Scientist: The target is a B3-domain family transcription factor from Helianthus annuus: MTETSSSIREPSFCRHLNRADEFIMALPSDATTKLWGVYKAPTNVLIETDDGRKFIVYISEAKGMFFLFNGWSDVITHLGIIFGSFVIFTPLDSTRFKLTYFVNGLLI

The starting binder is a nanobody, with both chains numbered sequentially: QVQLQESGGGLVQPGGSLRLSCAASGSILSNAFMGWYRQAPGKQREQVATIDRRGIFYYADSVKGRFTISRDNAKNTVYLQMNSLKPEDTAVYYCNAFSIEDDEYPSSSWGQGTQVTVSS

This is the structural model for those sequences.
């Protein structure tokens, strides 16, 4: 058996991190539609970093858009992410993401 | 944009209490994303306590059990009750409201800040 029923292989998605995103960050609509459909977002997601740290980050909704809100800035602070970086979310399933980032093409 | 005015900061001894107020003009409490943030000298601004559109509270680990966020809809005011204050709580405290009026990114309104100093 080469597959498991618990694995979801949704593509990674990326955000360019501006200072306006420090405490609340919009998720790309095409990514959230693929993960959750148009009306079924979870209350929160688990963000996992390369060092094994896990963060509970709450999803807020407004005007049909979804946002990382409560808990998001803790991830930024933990990683020391420089504004202007690109942040890559790799779905592990519909409620868990692996997070990586890079600056000027250098994966951090 | 909305206007936010903080008050209630001051000097207090360790173990003391303060209650911060954030008075807003307009319909600020109908926005989904209001809260309190703080910045100590030489440190990054951090989220302290927030309330979302659904009324779900969030607290930073460092303040859980000591701080309580609340609101008074009649006065269009959000409060932060700070008990058992420690020197590490010394910072400028900012009220913030995130408004989703720009389709791509939330815009924010920040107060000017109120100083809280916890010192013996």
């Amino acid at each position: 058996m080469t597959e498991t029923s618990s694995s979801i292989r949704e593509p990674s998605f990326c955000r360019h991190l501006n200072r306006a995103d420090e405490f609340i960050m919009a998720l790309p609509s095409d990514a959230t539609t693929k993960l959750w459909g148009v009306y079924k977002a979870p209350t929160n997601v688990l963000i996992e970093t390369d060092d094994g740290r896990k963060f509970i980050v709450y999803i807020s909704e407004a005007k049909g858009m979804f946002f990382l809100f409560n808990g998001w800035s803790d991830v930024i602070t933990h990683l020391g992410i420089i504004f202007g970086s690109f942040v890559i979310f790799t779905p592990l399933d519909s409620t868990r993401f692996k997070l990586t980032y890079f600056v000027n093409g250098l994966l951090i | 944009q909305v206007q936010l005015q903080e008050s209630g900061g001051g000097l207090v001894q360790p173990g003391g209490s303060l209650r911060l107020s954030c008075a807003a003009s307009g319909s600020i409490l109908s926005n989904a994303f209001m809260g309190w943030y703080r910045q100590a000298p030489g440190k990054q601004r951090e989220q302290v306590a927030t309330i979302d559109r659904r009324g779900i509270f969030y607290y930073a680990d460092s303040v859980k059990g000591r701080f309580t966020i609340s609101r008074d809809n009649a006065k269009n005011t959000v409060y932060l009750q700070m008990n058992s204050l420690k020197p590490e709580d010394t910072a400028v405290y900012y009220c913030n409201a995130f408004s989703i009026e720009d389709d791509e990114y939330p815009s924010s309104s920040w107060g000017q800040g109120t100083q809280v100093t916890v010192s013996s």

Colleague: All structures and changes in binding described here are computed predictions, not measurements.

Scientist: Binder R53, in CDR2, only grazes target E61. Rate R53T: helps, hurts, or neutral?

Colleague: Neutral, as predicted. Threonine hydrogen-bonds to the backbone of target E61 and packs against A62, but binder T50, R54 and Y58 lose hydrogen bonds, perhaps cancelling the gain. The starting design remains the current lead.

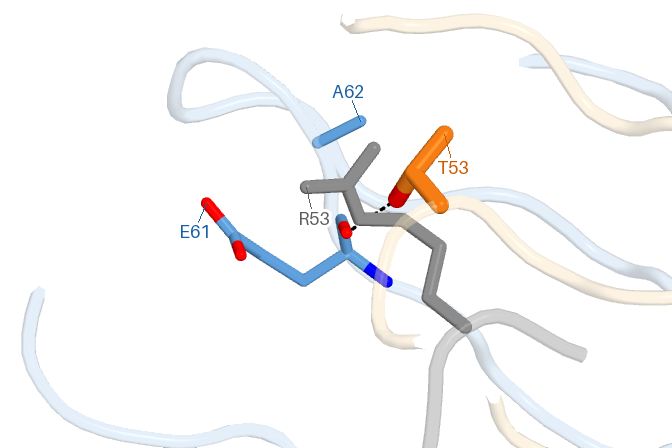
R53T beside target E61 and A62, with the old side chain gray, the new one orange and target residues blue. The close-ups each come from a single predicted structure, whose polar contacts are dashed; the discussion ignores those that don't recur across predictions.

Scientist: In CDR2, binder R54 hydrogen-bonds to target I59's backbone. Binder Y58 rests on the target's own Y58, N70 and G71 and hydrogen-bonds to D74. Would you expect R54T+Y58T to help engagement?

Colleague: No, it should hinder engagement severely, and no reliable pose emerges. Two short threonines may lack the reach of the residues they replace.

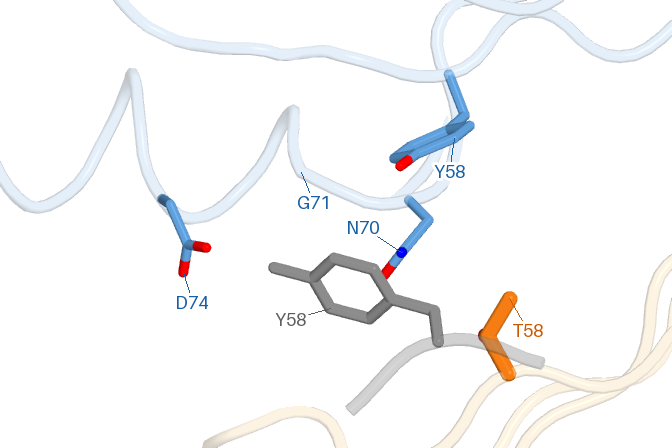
Y58T with target Y58, N70, G71 and D74.

Scientist: Y58Q+F98L changes that tyrosine along with binder F98, in CDR3, which packs against target F23, I24 and F69. Is binding better, or not?

Colleague: It's predicted to be much worse, and the binder can't be placed with confidence. Losing two aromatic rings may remove too much packing, though I can't divide the blame.

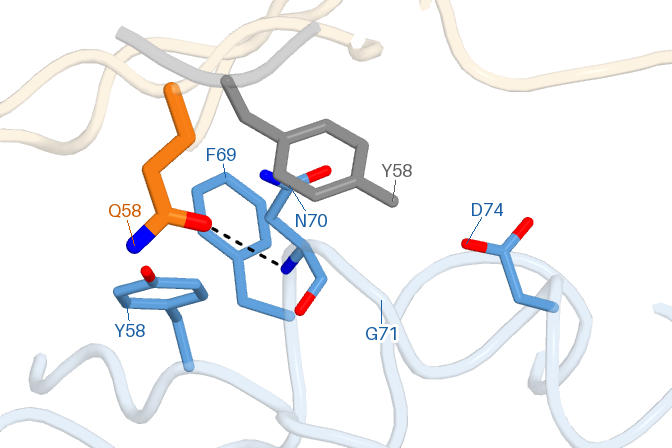
Y58Q with target Y58, F69, N70, G71 and D74.

Scientist: Back to the binder's CDR2 arginines, one grazing target E61 and the other bonded to I59's backbone. Rate R53S+R54N as a modification.

Colleague: Beneficial, the prediction says, and it becomes the current lead. Both new residues hydrogen-bond to target E61's backbone, and binder D52 settles against target S60, although binder T50 and Y58 lose hydrogen bonds. Compact polar side chains may fit this strand better, but the credit belongs to the pair.

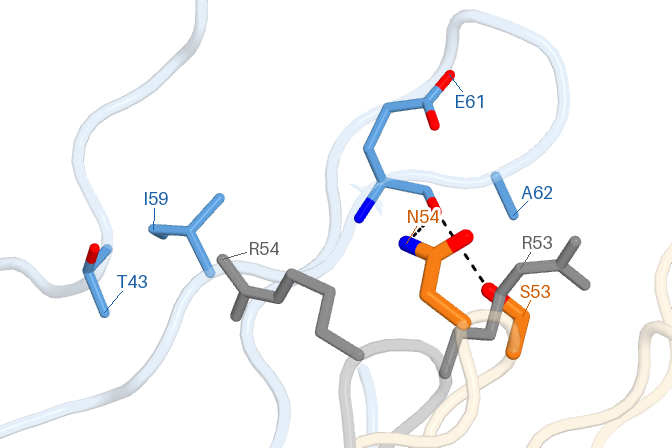
R53S+R54N with target T43, I59, E61 and A62.

Scientist: Binder F33, in CDR1, covers target I24, S60, A62, F67 and F69, while binder F98 now touches I24 and F67. Does F33V+F98L help or hurt?

Colleague: It hurts badly in the prediction, leaving no trustworthy pose. Both replacements are hydrophobic, but probably too small together to cover this largely nonpolar patch.

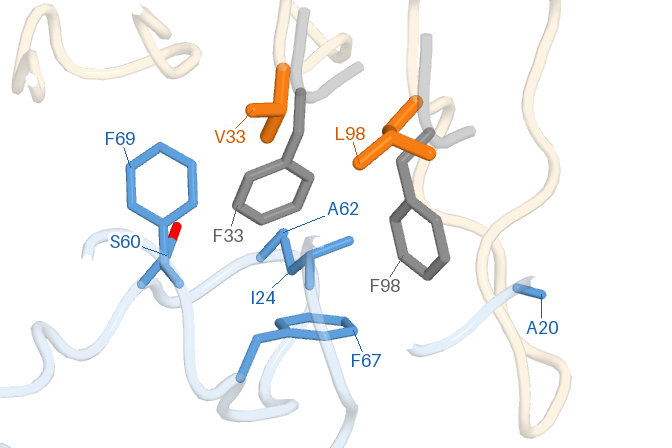
F33V+F98L with target A20, I24, S60, A62, F67 and F69.

Scientist: Binder S108, in CDR3, has no stable contact with the target. Would you expect S108L to help?

Colleague: Yes, it should help, and this candidate becomes the current lead. Leucine only brushes target R19 and A20, but the pose shifts, and binder T50 and the backbone of binder I56 gain hydrogen bonds to target N70 while some other contacts go. The benefit may come from that reseating.

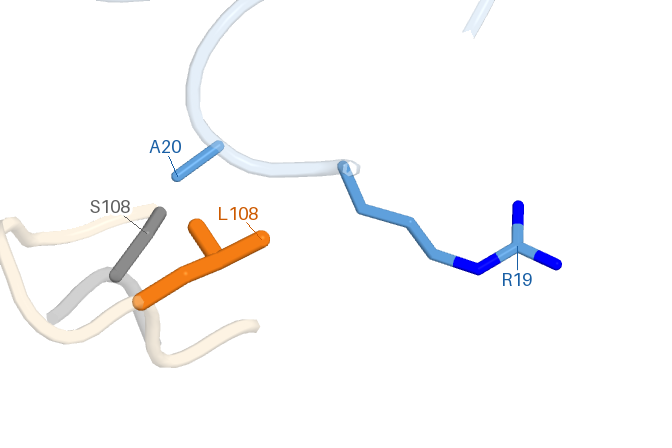
S108L with target R19 and A20.

Scientist: Binder M34, in CDR1, makes marginal contact with target F69. Is binding better after M34V?

Colleague: Essentially unchanged in the model, so it isn't kept. Valine is just as peripheral. Binder L108 gains packing on target F23, while binder F98 loses target F69 and binder Y105 loses target R15, which may balance out.

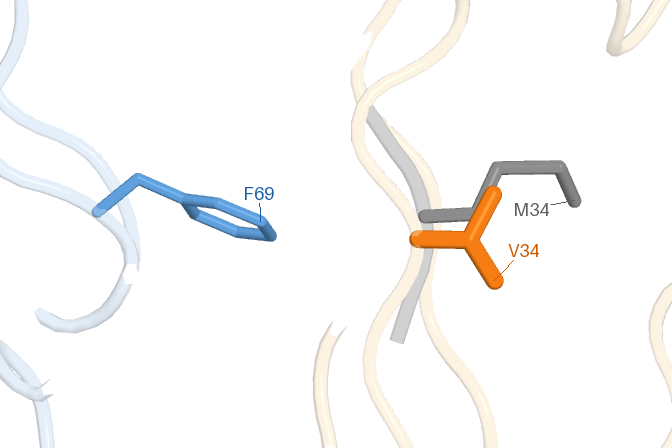
M34V with target F69.

Scientist: Binder F33 still spans the patch from target I24 to F69, and binder Y58 contacts target Y58, N70, G71 and D74. How do you rate F33L+Y58F?

Colleague: Harmful, by the prediction. Leucine keeps only target I24 and F69. Phenylalanine preserves the tyrosine's packing but has no hydroxyl for D74, and binder F98 loses much of its packing too. Either substitution could be responsible.

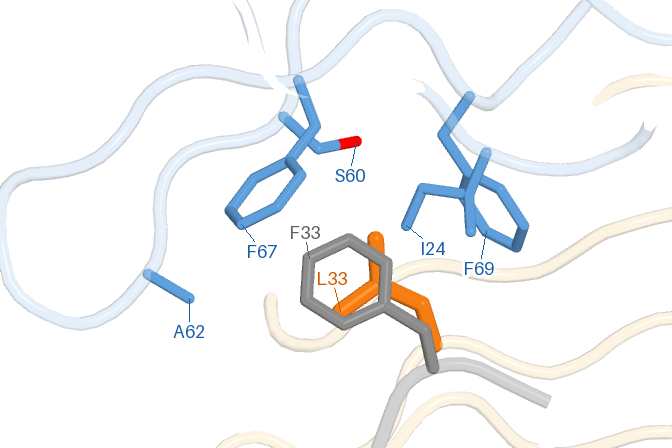
F33L with target I24, S60, A62, F67 and F69.

Scientist: Binder F98 now sits against target A20, F23, I24 and F69, and binder L108 brushes R19 and A20. Rate F98Y+L108R: helps, hurts, or neutral?

Colleague: It's predicted to hurt a great deal. Arginine packs against target A20 and hydrogen-bonds to its backbone, but tyrosine retains only I24, and CDR2 loses hydrogen bonds to target N70 and D74. Adding a hydroxyl and a charge may be a poor match for this hydrophobic surface.

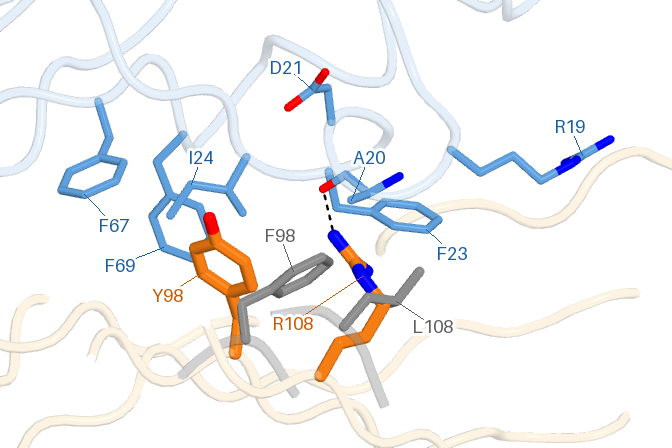
F98Y+L108R with target R19, A20, D21, F23, I24, F67 and F69.

Scientist: Binder D52, in CDR2, hydrogen-bonds to target S60 and packs against S60 and F69, which binder F33 also covers. Should F33I+D52I help engagement?

Colleague: No, it should hinder it greatly, and no dependable pose is found. Isoleucine offers neither the broad ring nor the carboxylate, so packing and polar anchoring probably suffer together.

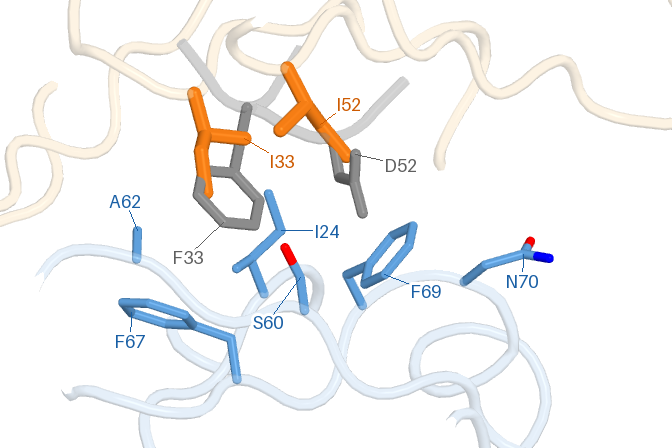
F33I+D52I with target I24, S60, A62, F67, F69 and N70.

Scientist: Take F33P alone, replacing the binder's ring over target I24, S60, A62, F67 and F69. Is binding better?

Colleague: No, the predicted binding is far worse. Proline loses target S60 and A62, and the pose moves, bringing binder L29 and A32 onto target F67 as CDR2 sheds contacts. This substitution is damaging by itself, perhaps because proline both shrinks the side chain and constrains the backbone.

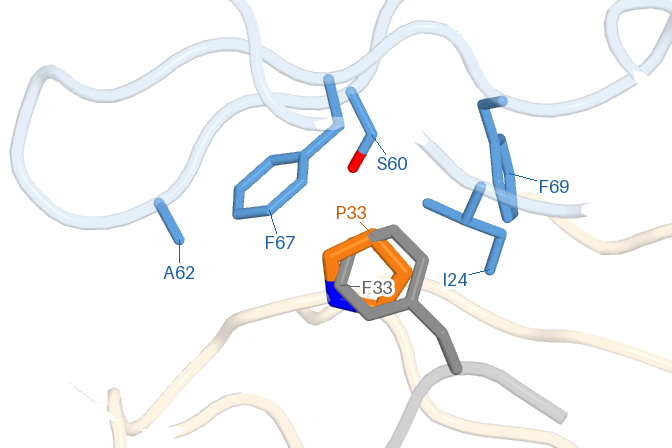
F33P with target I24, S60, A62, F67 and F69.

Scientist: M34V+Y58R changes the binder methionine grazing target F69 and the tyrosine contacting target Y58, N70, G71 and D74. How does it rate?

Colleague: Beneficial in the prediction, and both substitutions enter the current lead. Valine still grazes F69. Arginine packs against target Y58 and N70, giving up G71 and D74. Binder framework residues Q44 and Q47 gain hydrogen bonds to the backbones of target T77 and G71, respectively, though binder F98 loses some packing. Since M34V alone is neutral, arginine probably drives the gain, perhaps by laying its flat, charged tip against the target's tyrosine.

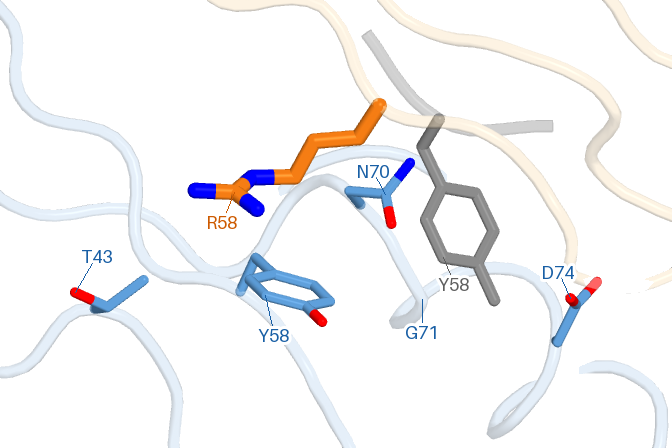
Y58R with target T43, Y58, N70, G71 and D74.

Scientist: Binder R58 lies against target Y58 and N70, and binder D103, in CDR3, just reaches target K63. Does R58E+D103G help or hurt?

Colleague: It hurts, according to the model. Glutamate keeps the same packing partners, glycine makes no lasting contact, and binder I100 and L108 lose target K63 and F23, respectively. The charge reversal may matter, but so may removing an acid near K63 or loosening the loop.

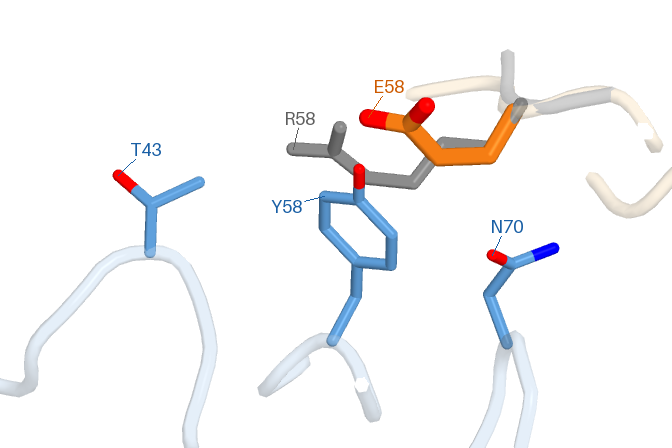
R58E with target T43, Y58 and N70.

Scientist: F33P+R58Y replaces the binder's ring on the hydrophobic patch and restores tyrosine where arginine meets target Y58 and N70. Would you expect that to help?

Colleague: No, engagement should be much poorer. The pose shifts, proline misses target A62 and F69, and tyrosine touches only N70. The framework's bonds to target T77 and G71 disappear. That fits the earlier harm from proline, though the reversion may contribute.

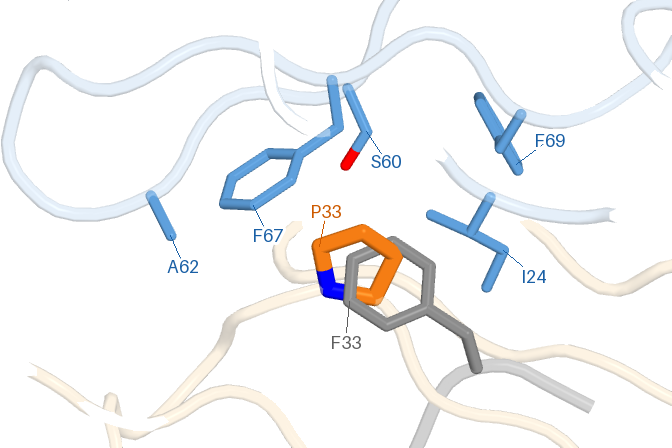
F33P with target I24, S60, A62, F67 and F69.

Scientist: Binder I100, in CDR3, packs against target A62, K63 and F67. Is binding better after I100L?

Colleague: It's predicted to be about the same, so isoleucine stays. Leucine keeps those partners and adds a hydrogen bond from its backbone to K63. The site seems to accept either shape of this hydrophobic side chain.

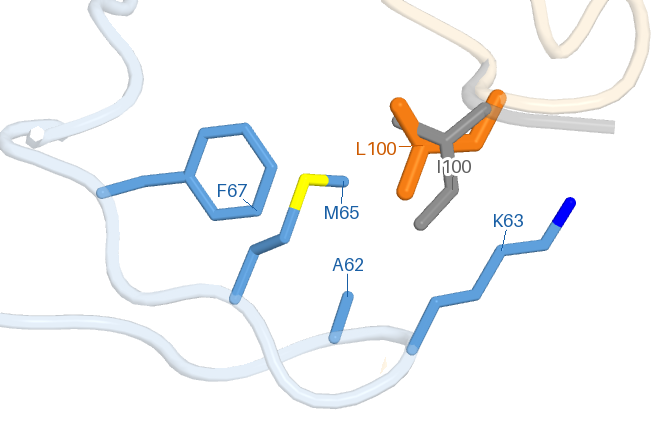
I100L with target A62, K63, M65 and F67.

Scientist: Binder E104, also in CDR3, has no persistent target contact. Rate E104D as a modification.

Colleague: Neutral, most likely, given the prediction, and it isn't adopted. Aspartate keeps the charge and makes no steady contact either, so the target probably registers little difference.

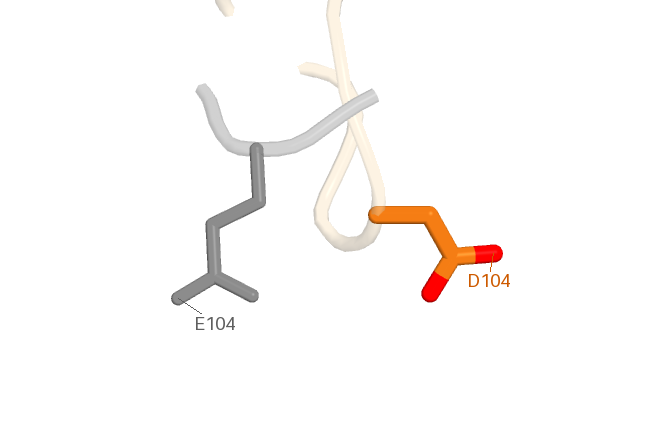
E104D with the old binder laid onto the new pose and no target residue close enough to draw.

Scientist: Binder D52 still hydrogen-bonds to target S60 and packs against S60 and F69. Does D52G help, hurt, or neither?

Colleague: It hurts heavily in the model. Glycine makes no stable contact, binder F33 loses target F67, and binder N54 loses its bond to target E61's backbone. The aspartate seems to anchor CDR2 and position its neighbors.

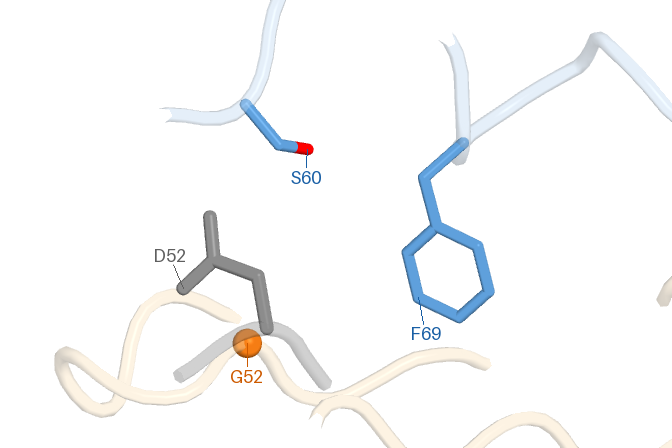
D52G with target S60 and F69.

Scientist: Binder F33 covers its usual patch, and binder N54 hydrogen-bonds to target E61's backbone. Would you expect F33Y+N54D to help?

Colleague: No, it should hinder engagement. Tyrosine loses target A62 and F67, and aspartate barely reaches E61. Binder D52 loses its bond to target S60, and binder Y37 and R45 leave target F23. The hydroxyl may crowd the patch, or the new acid may repel E61.

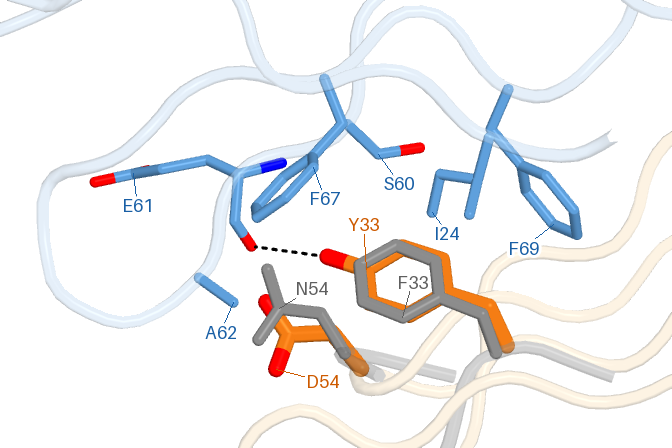
F33Y+N54D with target I24, S60, E61, A62, F67 and F69.

Scientist: F33P+E101D changes that same binder ring and a CDR3 glutamate that skims target K63. Is binding better, or not?

Colleague: Not better; it's predicted to be far worse. Proline keeps much of the patch but misses target A62, and aspartate has no steady contact. The pose shifts again, binder L29 moves in, and the framework's bonds to target T77 and G71 go. Proline is the likelier cause, given its effect alone.

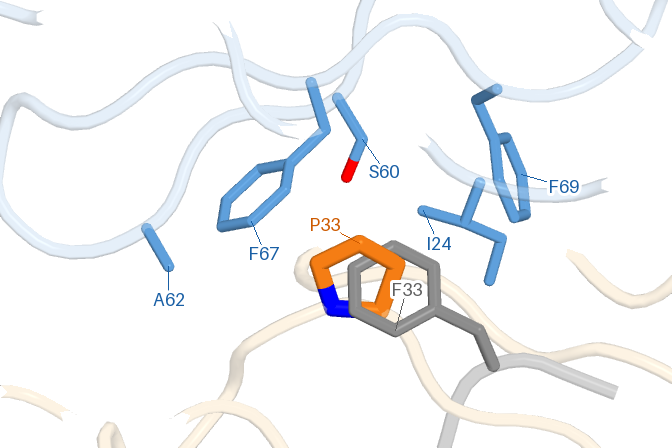
F33P with target I24, S60, A62, F67 and F69.

Scientist: Which design comes out best overall?

Colleague: The one carrying M34V+R53S+R54N+Y58R+S108L, with a confidently modelled interface and far better predicted binding than the start: QVQLQESGGGLVQPGGSLRLSCAASGSILSNAFVGWYRQAPGKQREQVATIDSNGIFRYADSVKGRFTISRDNAKNTVYLQMNSLKPEDTAVYYCNAFSIEDDEYPSLSWGQGTQVTVSS

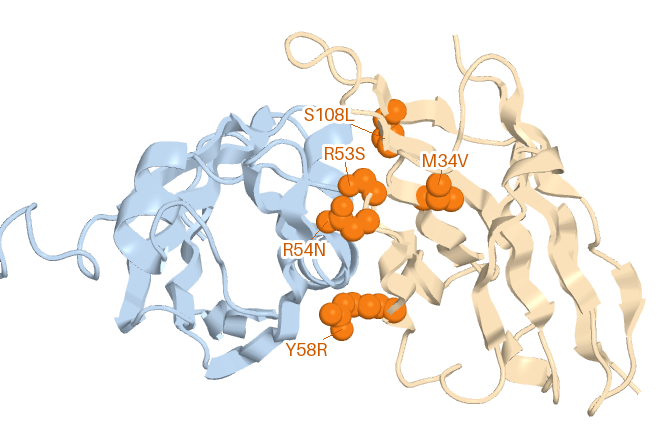
The whole final complex, with the target pale blue, the binder pale orange and side chains that differ from the start as orange spheres.

Scientist: What does this target want from a binder?

Colleague: The predictions favor hydrophobic cover with polar anchors around it. Binder F33 spans target I24, S60, A62, F67 and F69, and every candidate replacing it fares worse, though only proline is tested alone. Binder F98 covers target A20 and I24, L108 meets A20 and F23, and framework Y37, R45 and W110 also pack against F23. Binder position 100 accepts isoleucine or leucine.

For anchors, they favor binder D52 at target S60, the compact S53 and N54 pair near target E61, and binder R58 against target Y58 and N70. Binder T50, Q44 and Q47 add hydrogen bonds to target N70, T77 and G71, respectively. Conservative changes at binder 34 and 104 make little difference.

Avoid proline at binder 33 and glycine at 52. On the weaker evidence of paired substitutions, also avoid replacing F98, putting arginine at 108, acids at 54 or 58, or threonine or glutamine at 58.